# Fitting an antibody Fv to gas vesicle protein F

A phenylalanine in a loop of gas vesicle protein F (GvpF), from Haloferax mediterranei, was the landmark of this site: all three heavy-chain CDRs of the starting antibody Fv touched it. Every structure and binding outcome described here came from computation, and none from measurement.

Target sequence: MSDNLYTYGVIEQEDIELEIDGVAGAERVYTVDYRTLSAVVSDIDTTDPERTDEDVQVHNTVLQHVLEYDGGRTVVPMSFGMAFKNGRTLKGVMRGARRALRSALNDIEGTVELGVKIITSSEGGVSHDAIRADIGDRLSELSINETENDLFSDRLVVNKSYLVARDRRDDFDAAIDTIEEEYGDELTVQYTGPWAPYNFVDIHIGADQQRGR

Starting Fv: VH: EVQLVESGGGLVKPGGSLRLSCAASGFTFSSYAMSWVRQTPEKRLEWVATISSGGSYTYFPDSVQGRFTISRDNAKNSLYLQMNSLRAEDTAVYYCARQTYYDFWSLYRAFDVWGQGTTVTVSS VL: DIVMTQTPLSLSVTPGQPASISCKSSQRLYHNYGENYLNWYLQKPGQSPQLLIYYVSKRFSGVPDRFSGSGSGTDFTLKISRVEAEDVGVYYCMQGTHRPYTFGGGTKVEIK

Computed backbone of the complex, before any changes:
Amino acid sequence: MSDNLYTYGVIEQEDIELEIDGVAGAERVYTVDYRTLSAVVSDIDTTDPERTDEDVQVHNTVLQHVLEYDGGRTVVPMSFGMAFKNGRTLKGVMRGARRALRSALNDIEGTVELGVKIITSSEGGVSHDAIRADIGDRLSELSINETENDLFSDRLVVNKSYLVARDRRDDFDAAIDTIEEEYGDELTVQYTGPWAPYNFVDIHIGADQQRGR
Amino acid sequence: EVQLVESGGGLVKPGGSLRLSCAASGFTFSSYAMSWVRQTPEKRLEWVATISSGGSYTYFPDSVQGRFTISRDNAKNSLYLQMNSLRAEDTAVYYCARQTYYDFWSLYRAFDVWGQGTTVTVSS
Amino acid sequence: DIVMTQTPLSLSVTPGQPASISCKSSQRLYHNYGENYLNWYLQKPGQSPQLLIYYVSKRFSGVPDRFSGSGSGTDFTLKISRVEAEDVGVYYCMQGTHRPYTFGGGTKVEIK
Repeated sequence: MSDNLYTYGVIEQEDIELEIDGVAGAERVYTVDYRTLSAVVSDIDTTDPERTDEDVQVHNTVLQHVLEYDGGRTVVPMSFGMAFKNGRTLKGVMRGARRALRSALNDIEGTVELGVKIITSSEGGVSHDAIRADIGDRLSELSINETENDLFSDRLVVNKSYLVARDRRDDFDAAIDTIEEEYGDELTVQYTGPWAPYNFVDIHIGADQQRGR
Repeated sequence: EVQLVESGGGLVKPGGSLRLSCAASGFTFSSYAMSWVRQTPEKRLEWVATISSGGSYTYFPDSVQGRFTISRDNAKNSLYLQMNSLRAEDTAVYYCARQTYYDFWSLYRAFDVWGQGTTVTVSS
Repeated sequence: DIVMTQTPLSLSVTPGQPASISCKSSQRLYHNYGENYLNWYLQKPGQSPQLLIYYVSKRFSGVPDRFSGSGSGTDFTLKISRVEAEDVGVYYCMQGTHRPYTFGGGTKVEIK
């Protein structure tokens, strides 16, 4: 029997208990409170979980479920692998990071992250810059913030994450649909999310203070 | 067999210029992003430049931005690095490297094929 | 820039014994949706670097299963379960998560 807790993210204080798959075969995801904050956790037999593709997907699926569960909420996501010896240790780390966690929750309040990748089939001198500018202007107007990833293929004209207010989500969805309709076979769109805003928060909890100096 | 062969290295004075070439064979060159990575005399590895598969997008660290230009000719299966305003700290073995990825949607940002390297020495 | 710090700088190993190399980043290597582009390369004497491990823990094609990678956040480890003569060389970690892409300083592995 282990007291270790694997941490997925932090939310405004709320009692949650979900019977869903968790990292390392956990079957229950629940909350541990610290004042006005709650950490979303599951039980785990180690403080150094093995990183596998399967468990990375489980981690993200848990965060996505919490993001949308019961009307949705603001979630500050943690990187994979944040595990603590017991609830007392976790609460101590939350105490030390309380101001940063509160600031992050405030900064991303009422938002989700949406991922967009777009491949063009255009080859004969069509300006990818014109397509990128058109699509970029339309999607940026509907978002609070965005980040750009590298474009390794010339046919990959958009590779961005967008921070979008929940009440603008339908407008963003409609813009994607309109772009697909207007460009037809000239574009293929991969549209993902909603995600907890990974690319729009920078939070360190515990592990850096204990290991990553 | 998959091969990358660099050429064009040599001795050059500070402030000078040099153009490196990389000949690719054994794979569909136009399907891959390509990079230059250099190894200093102290054996440190440093990323120098990346170019997208069709050549439209280029990326550089601040240390070489504005001085180096990366280009490719997909018809000739060739990658180039134009180095201007060379400094002593640019002295290194320069490797041509192929960037690995799974498909358009999955990128692993690793260098899975490396050339033999060509030596650049910047000295008075 | 993200600084990648490797320890130890050199390692002398009795054949058949395990080896472990640490790579620590100056900030978390976090990208979209938990992606982490932490890679390991081996440069054998007189050769170019070769890819061993990518995406923290995935072995590149042809790499023996005695090599394994692990880690998260800022702390990453390469393990060799049984060191063989052909494993001699300098090992480098690299992060491709945040530009500029940066390498560790290297760990020289020798057989004693």

Numbering runs sequentially along each chain. The heavy chain gathered around that phenylalanine, target F152, and hydrogen-bonded to nearby D154. The light chain reached target R51, D53, D150 and the aromatic pair W195 and Y198.

## Heavy Y57N and W105I, light Y33W

Heavy Y57 touched target R132 and L151, heavy W105 lay against target K117, I119 and Q190, and light Y33 hydrogen-bonded to target N60 and W195. Replacing all three left predicted affinity about level, and the starting design was kept.

Heavy N57 lost target R132, and heavy I105 exchanged target K117 for L156. The larger ring of light W33 reached target L63 and A196, so gains may have offset losses.

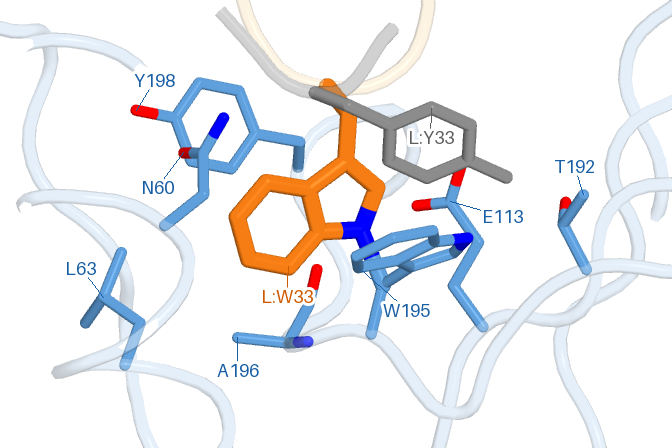
Light Y33W is shown near target N60, W195 and Y198, with the old side chain gray, the new one orange and target residues blue. Only one of the repeated predictions is pictured each time, with dashes for its possible hydrogen bonds; the description keeps to bonds found in a majority of the models.

## Heavy S53Y, Q99N and L107I, light S57F

Heavy S53, in CDR-H2, hydrogen-bonded to target F152 and D154. Heavy L107 rested on target F152, which heavy Q99 grazed, while light S57 skimmed target R51. This variant was inferior by the score and was discarded.

No reliable model of the complex emerged. Tyrosine may have crowded the closely bonded CDR-H2 turn, but its effect was not isolated.

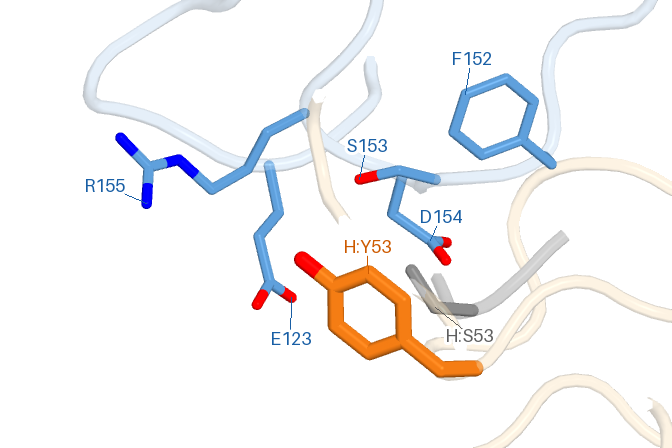
Heavy S53Y is shown with target F152, S153 and D154.

## Heavy L107G and V113I, light N39Y

Of these residues, only heavy L107 in CDR-H3 had a steady partner, target F152. Predicted affinity fell, leaving the starting design in place.

The binding geometry was uncertain. Glycine may have removed support for the phenylalanine, or the two larger replacements may have disturbed the Fv itself.

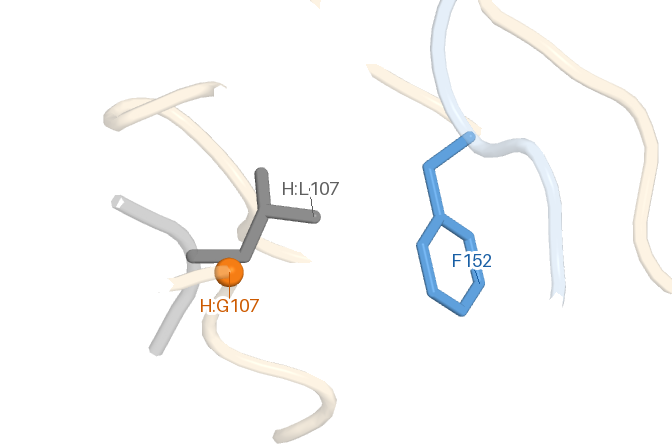
Heavy L107G is shown beside target F152.

## Heavy S31K, Q99H, L107D and Y108H, light F60A

Heavy L107 and, marginally, Q99 contacted target F152, whereas the other three residues had no lasting contact. Predicted affinity rose sharply, and this became the best design so far.

Heavy H99, D107 and H108 all lay against target F152, and the aspartate also hydrogen-bonded to target N159. Histidine offers a flat face to an aromatic ring, so a more complete pocket was a plausible cause. Heavy K31 and light A60 made no steady contacts, although no single mutation could be credited or excluded.

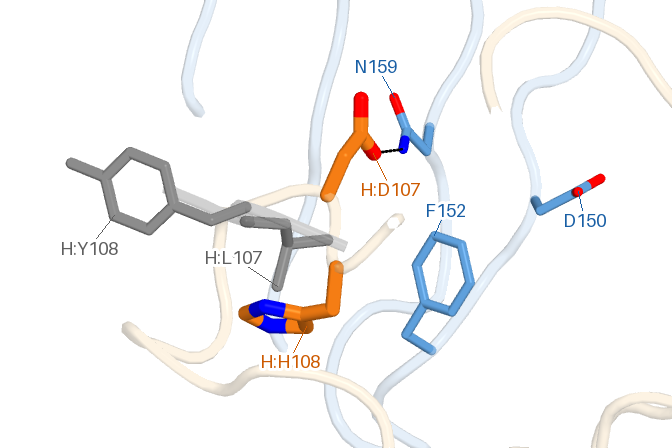
Heavy L107D and Y108H are shown with target D150, F152 and N159.

## Heavy T50Y, light A60F

Heavy T50 sat just within reach of target F152, and light A60 had no regular partner. The variant proved far inferior by the score and was dropped.

It could not be placed reliably on the target. One possibility was that tyrosine took up space needed by target F152.

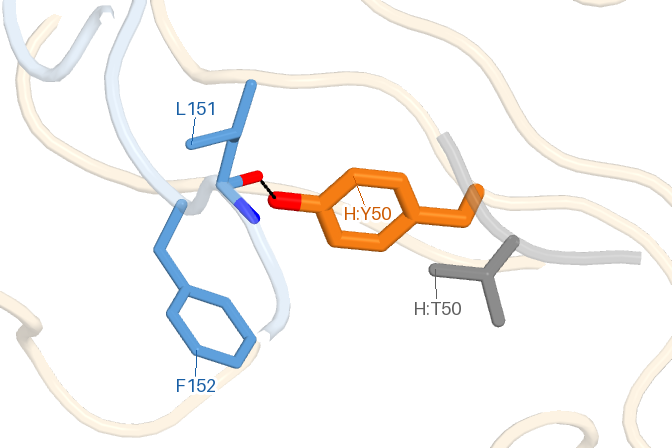
Heavy T50Y is shown near target L151 and F152.

## Heavy Q65K, light G34N

Heavy Q65 was a framework residue outside the interface, while the backbone of light G34 hydrogen-bonded to target R51. Predicted affinity hardly moved, and the pair was not adopted.

Light N34 lay against target V56 and N60, and its backbone bonded to target Y198 instead. These added contacts brought no evident net benefit.

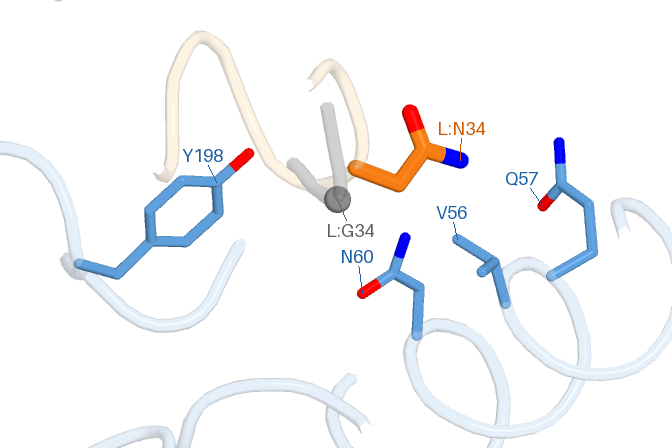
Light G34N is shown with target V56, N60 and Y198.

## Heavy T50S, light N32S and N36D

All three original contacts were faint: heavy T50 with target F152, light N32 with target N149 and N199, and light N36 with target R51. By the score, the variant roughly tied with the best design so far, which was retained.

Light S32 hydrogen-bonded to target E113 and N199, and light D36 formed a salt bridge with target R51. Losses elsewhere, including the bond from heavy D107 to target N159, may have cancelled these gains.

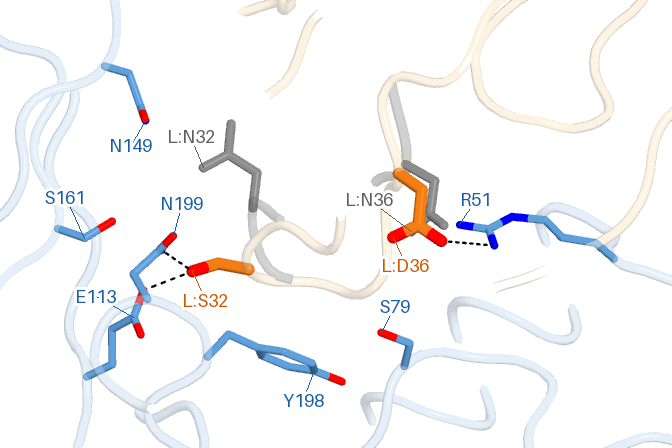
Light N32S and N36D are shown with target R51, E113, Y198 and N199.

## Heavy S35H and Y101H, light N32S, G34N and N36D

Heavy S35 and Y101 lacked steady contacts. In CDR-L1, light G34 bonded to target R51, while light N32 and N36 only brushed the surface. Together, the five mutations raised predicted affinity slightly and were carried forward.

Light N34 hydrogen-bonded to target N60, light D36 paired with target R51, and heavy H35 just reached target F152. Heavy W105 lost target K117 and I119, which perhaps limited the benefit of the new polar contacts.

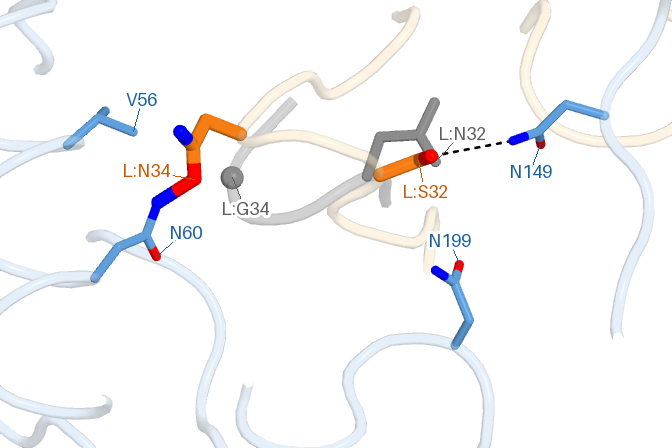
Light G34N and N32S are shown with target V56, N60, N149 and N199.

## Heavy Q65K, H101Y and D103P

None of these residues, one in the framework and two in CDR-H3, consistently touched the target. Predicted affinity nevertheless fell, and the variant was set aside.

The replacements gained no contacts, and heavy F104 lost its backbone hydrogen bond to target Q190. Proline may have constrained the loop unfavorably, but the contacts did not establish a cause.

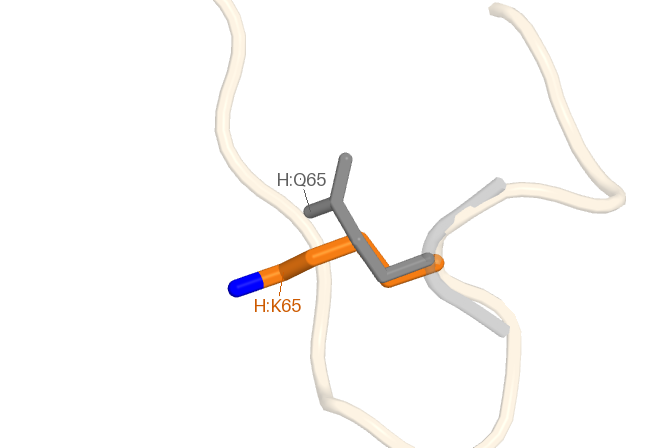
Heavy Q65K is shown with no target residue close enough to draw.

## Heavy S106K, light A60F

Neither heavy S106 in CDR-H3 nor light A60 in CDR-L2 had a stable partner. Predicted affinity was essentially unchanged, so the best design so far stood.

Heavy K106 formed a salt bridge with target D53. Such pairs often gain little when exposed, because water already stabilizes both charges. The bond from heavy F104 to target Q190 vanished again, suggesting that its loss need not be costly.

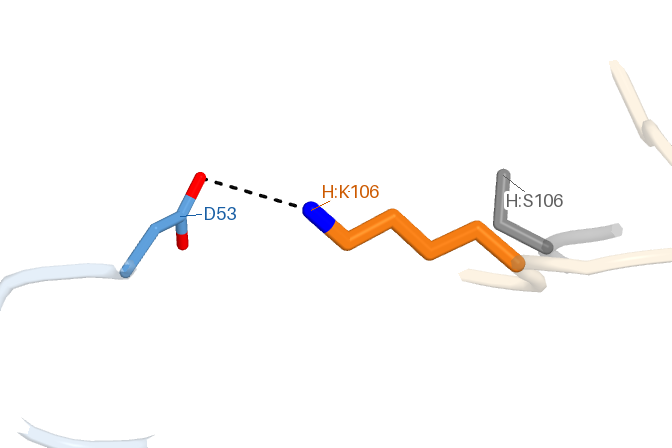
Heavy S106K is shown with target D53.

## Heavy S52L, light Y30L, Y55E and K58L

Heavy S52 touched target F152 and hydrogen-bonded to D154. Light Y30 rested on target Y198, light Y55 grazed target R51, and light K58 paired with target D53. Predicted affinity fell steeply, and the mutations were rejected.

The complex could not be modelled with confidence. Leucine's side chain can supply neither the hydrogen bond nor the salt bridge, so lost polar anchors were a likely contributor.

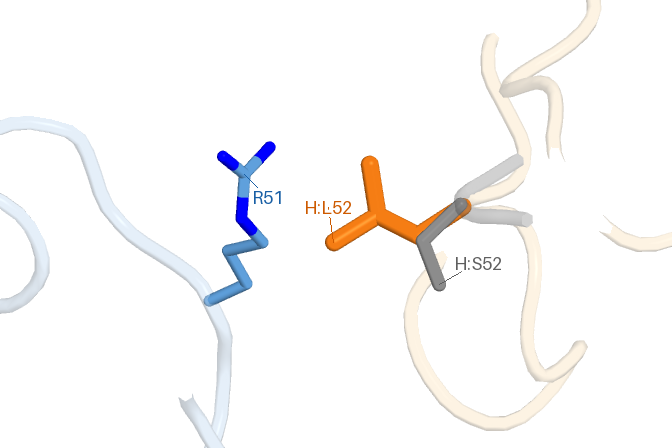
Heavy S52L is shown with target R51, with the old binder superimposed on the new pose.

## Heavy H101Y and S106K, light S32N and V56G

The two heavy residues had no steady partners, light S32 skimmed target N199, and light V56 leaned on target R51. Slightly superior by the score, this variant became the best design so far.

The restored light N32 made only glancing contacts with target N149, S161 and N199. The other three replacements made no lasting ones, so heavy K106 lacked its earlier salt bridge. The contacts did not explain the gain.

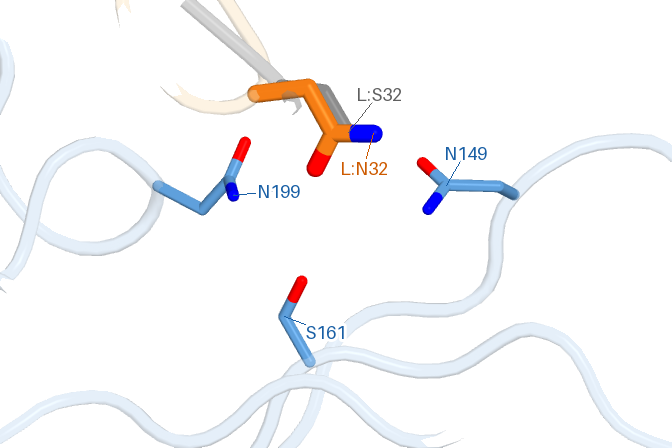
Light S32N is shown with target N149, S161 and N199.

## Heavy K106H and R109H

Heavy K106 was unpaired, whereas heavy R109 formed a salt bridge with target D150 and lay against F152. With histidine at both CDR-H3 positions, predicted affinity fell, and neither was kept.

Heavy H106 brushed target K117. Heavy H109 retained target F152 but lost the salt bridge, a likely cost of its shorter, mostly uncharged side chain.

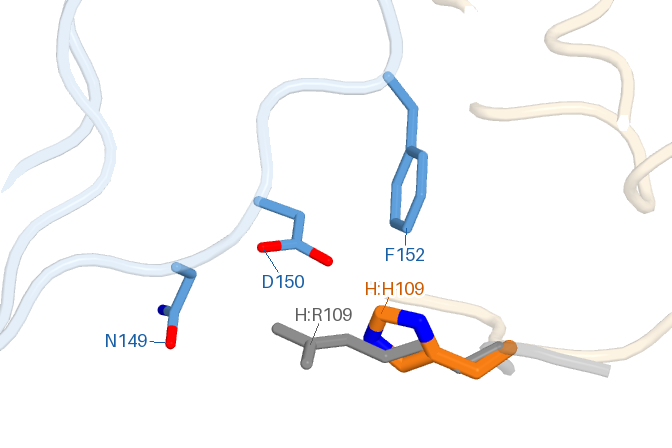
Heavy R109H is shown with target N149, D150 and F152.

## Light R28I

Light R28, in CDR-L1, hydrogen-bonded to target S79 and the backbone of P77. Isoleucine made no appreciable difference to predicted affinity, and arginine stayed.

Light I28 settled against target I203 and A207 instead, apparently an even exchange of polar for hydrophobic contacts.

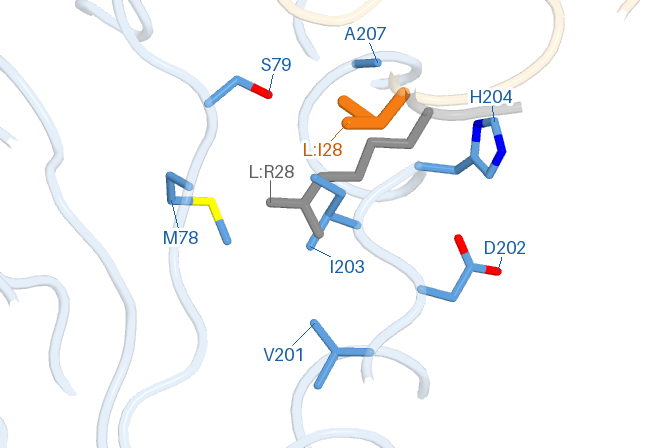
Light R28I is shown with target S79, I203 and A207.

## The resulting design

The overall best was the variant made with heavy H101Y and S106K and light S32N and V56G, and its predicted affinity was far above the start's. After reversions, it carried heavy S31K, S35H, Q99H, S106K, L107D and Y108H, with light G34N, N36D, V56G and F60A. Its interface was modelled with confidence.

Final Fv: VH: EVQLVESGGGLVKPGGSLRLSCAASGFTFSKYAMHWVRQTPEKRLEWVATISSGGSYTYFPDSVQGRFTISRDNAKNSLYLQMNSLRAEDTAVYYCARHTYYDFWKDHRAFDVWGQGTTVTVSS VL: DIVMTQTPLSLSVTPGQPASISCKSSQRLYHNYNEDYLNWYLQKPGQSPQLLIYYGSKRASGVPDRFSGSGSGTDFTLKISRVEAEDVGVYYCMQGTHRPYTFGGGTKVEIK

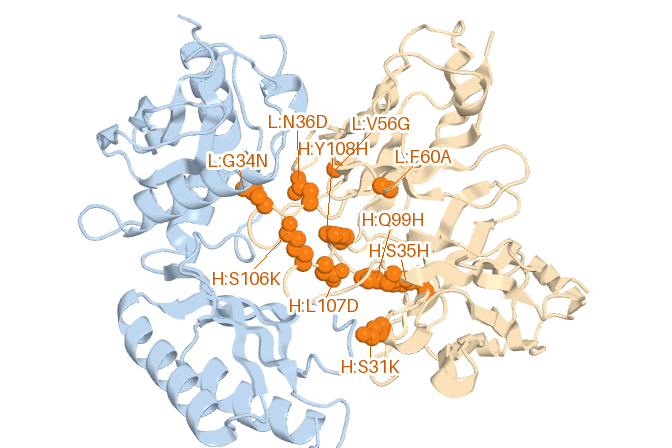
The whole final complex is shown with the target pale blue, the binder pale orange and side chains that differ from the start as orange spheres.

## What the predictions favored

The predictions favored a close pocket around target F152, formed by small residues at heavy 33, 50 and 52 together with heavy H99, D107 and R109. Beside it, the serines and glycines of heavy 52 to 56 supplied hydrogen bonds to target D154. Aromatic residues covered further surface, with heavy F104 on target I119 and L156, light Y30 on target Y198, and light Y33 on target W195 and Y198.

The favored design also matched charges: heavy R109 and light R99 faced target D150, light K58 faced target D53, and light D36 faced target R51. Light N34 added hydrogen bonds to target H59 and N60, while light 28 accepted either arginine or isoleucine.

The changes to avoid were bulky side chains at heavy 50, 52 or 53, proline at heavy 103, glycine at heavy 107, and loss of positive charge at heavy 109 or light 58. Each was tried only alongside other mutations, so these cautions remain inferences.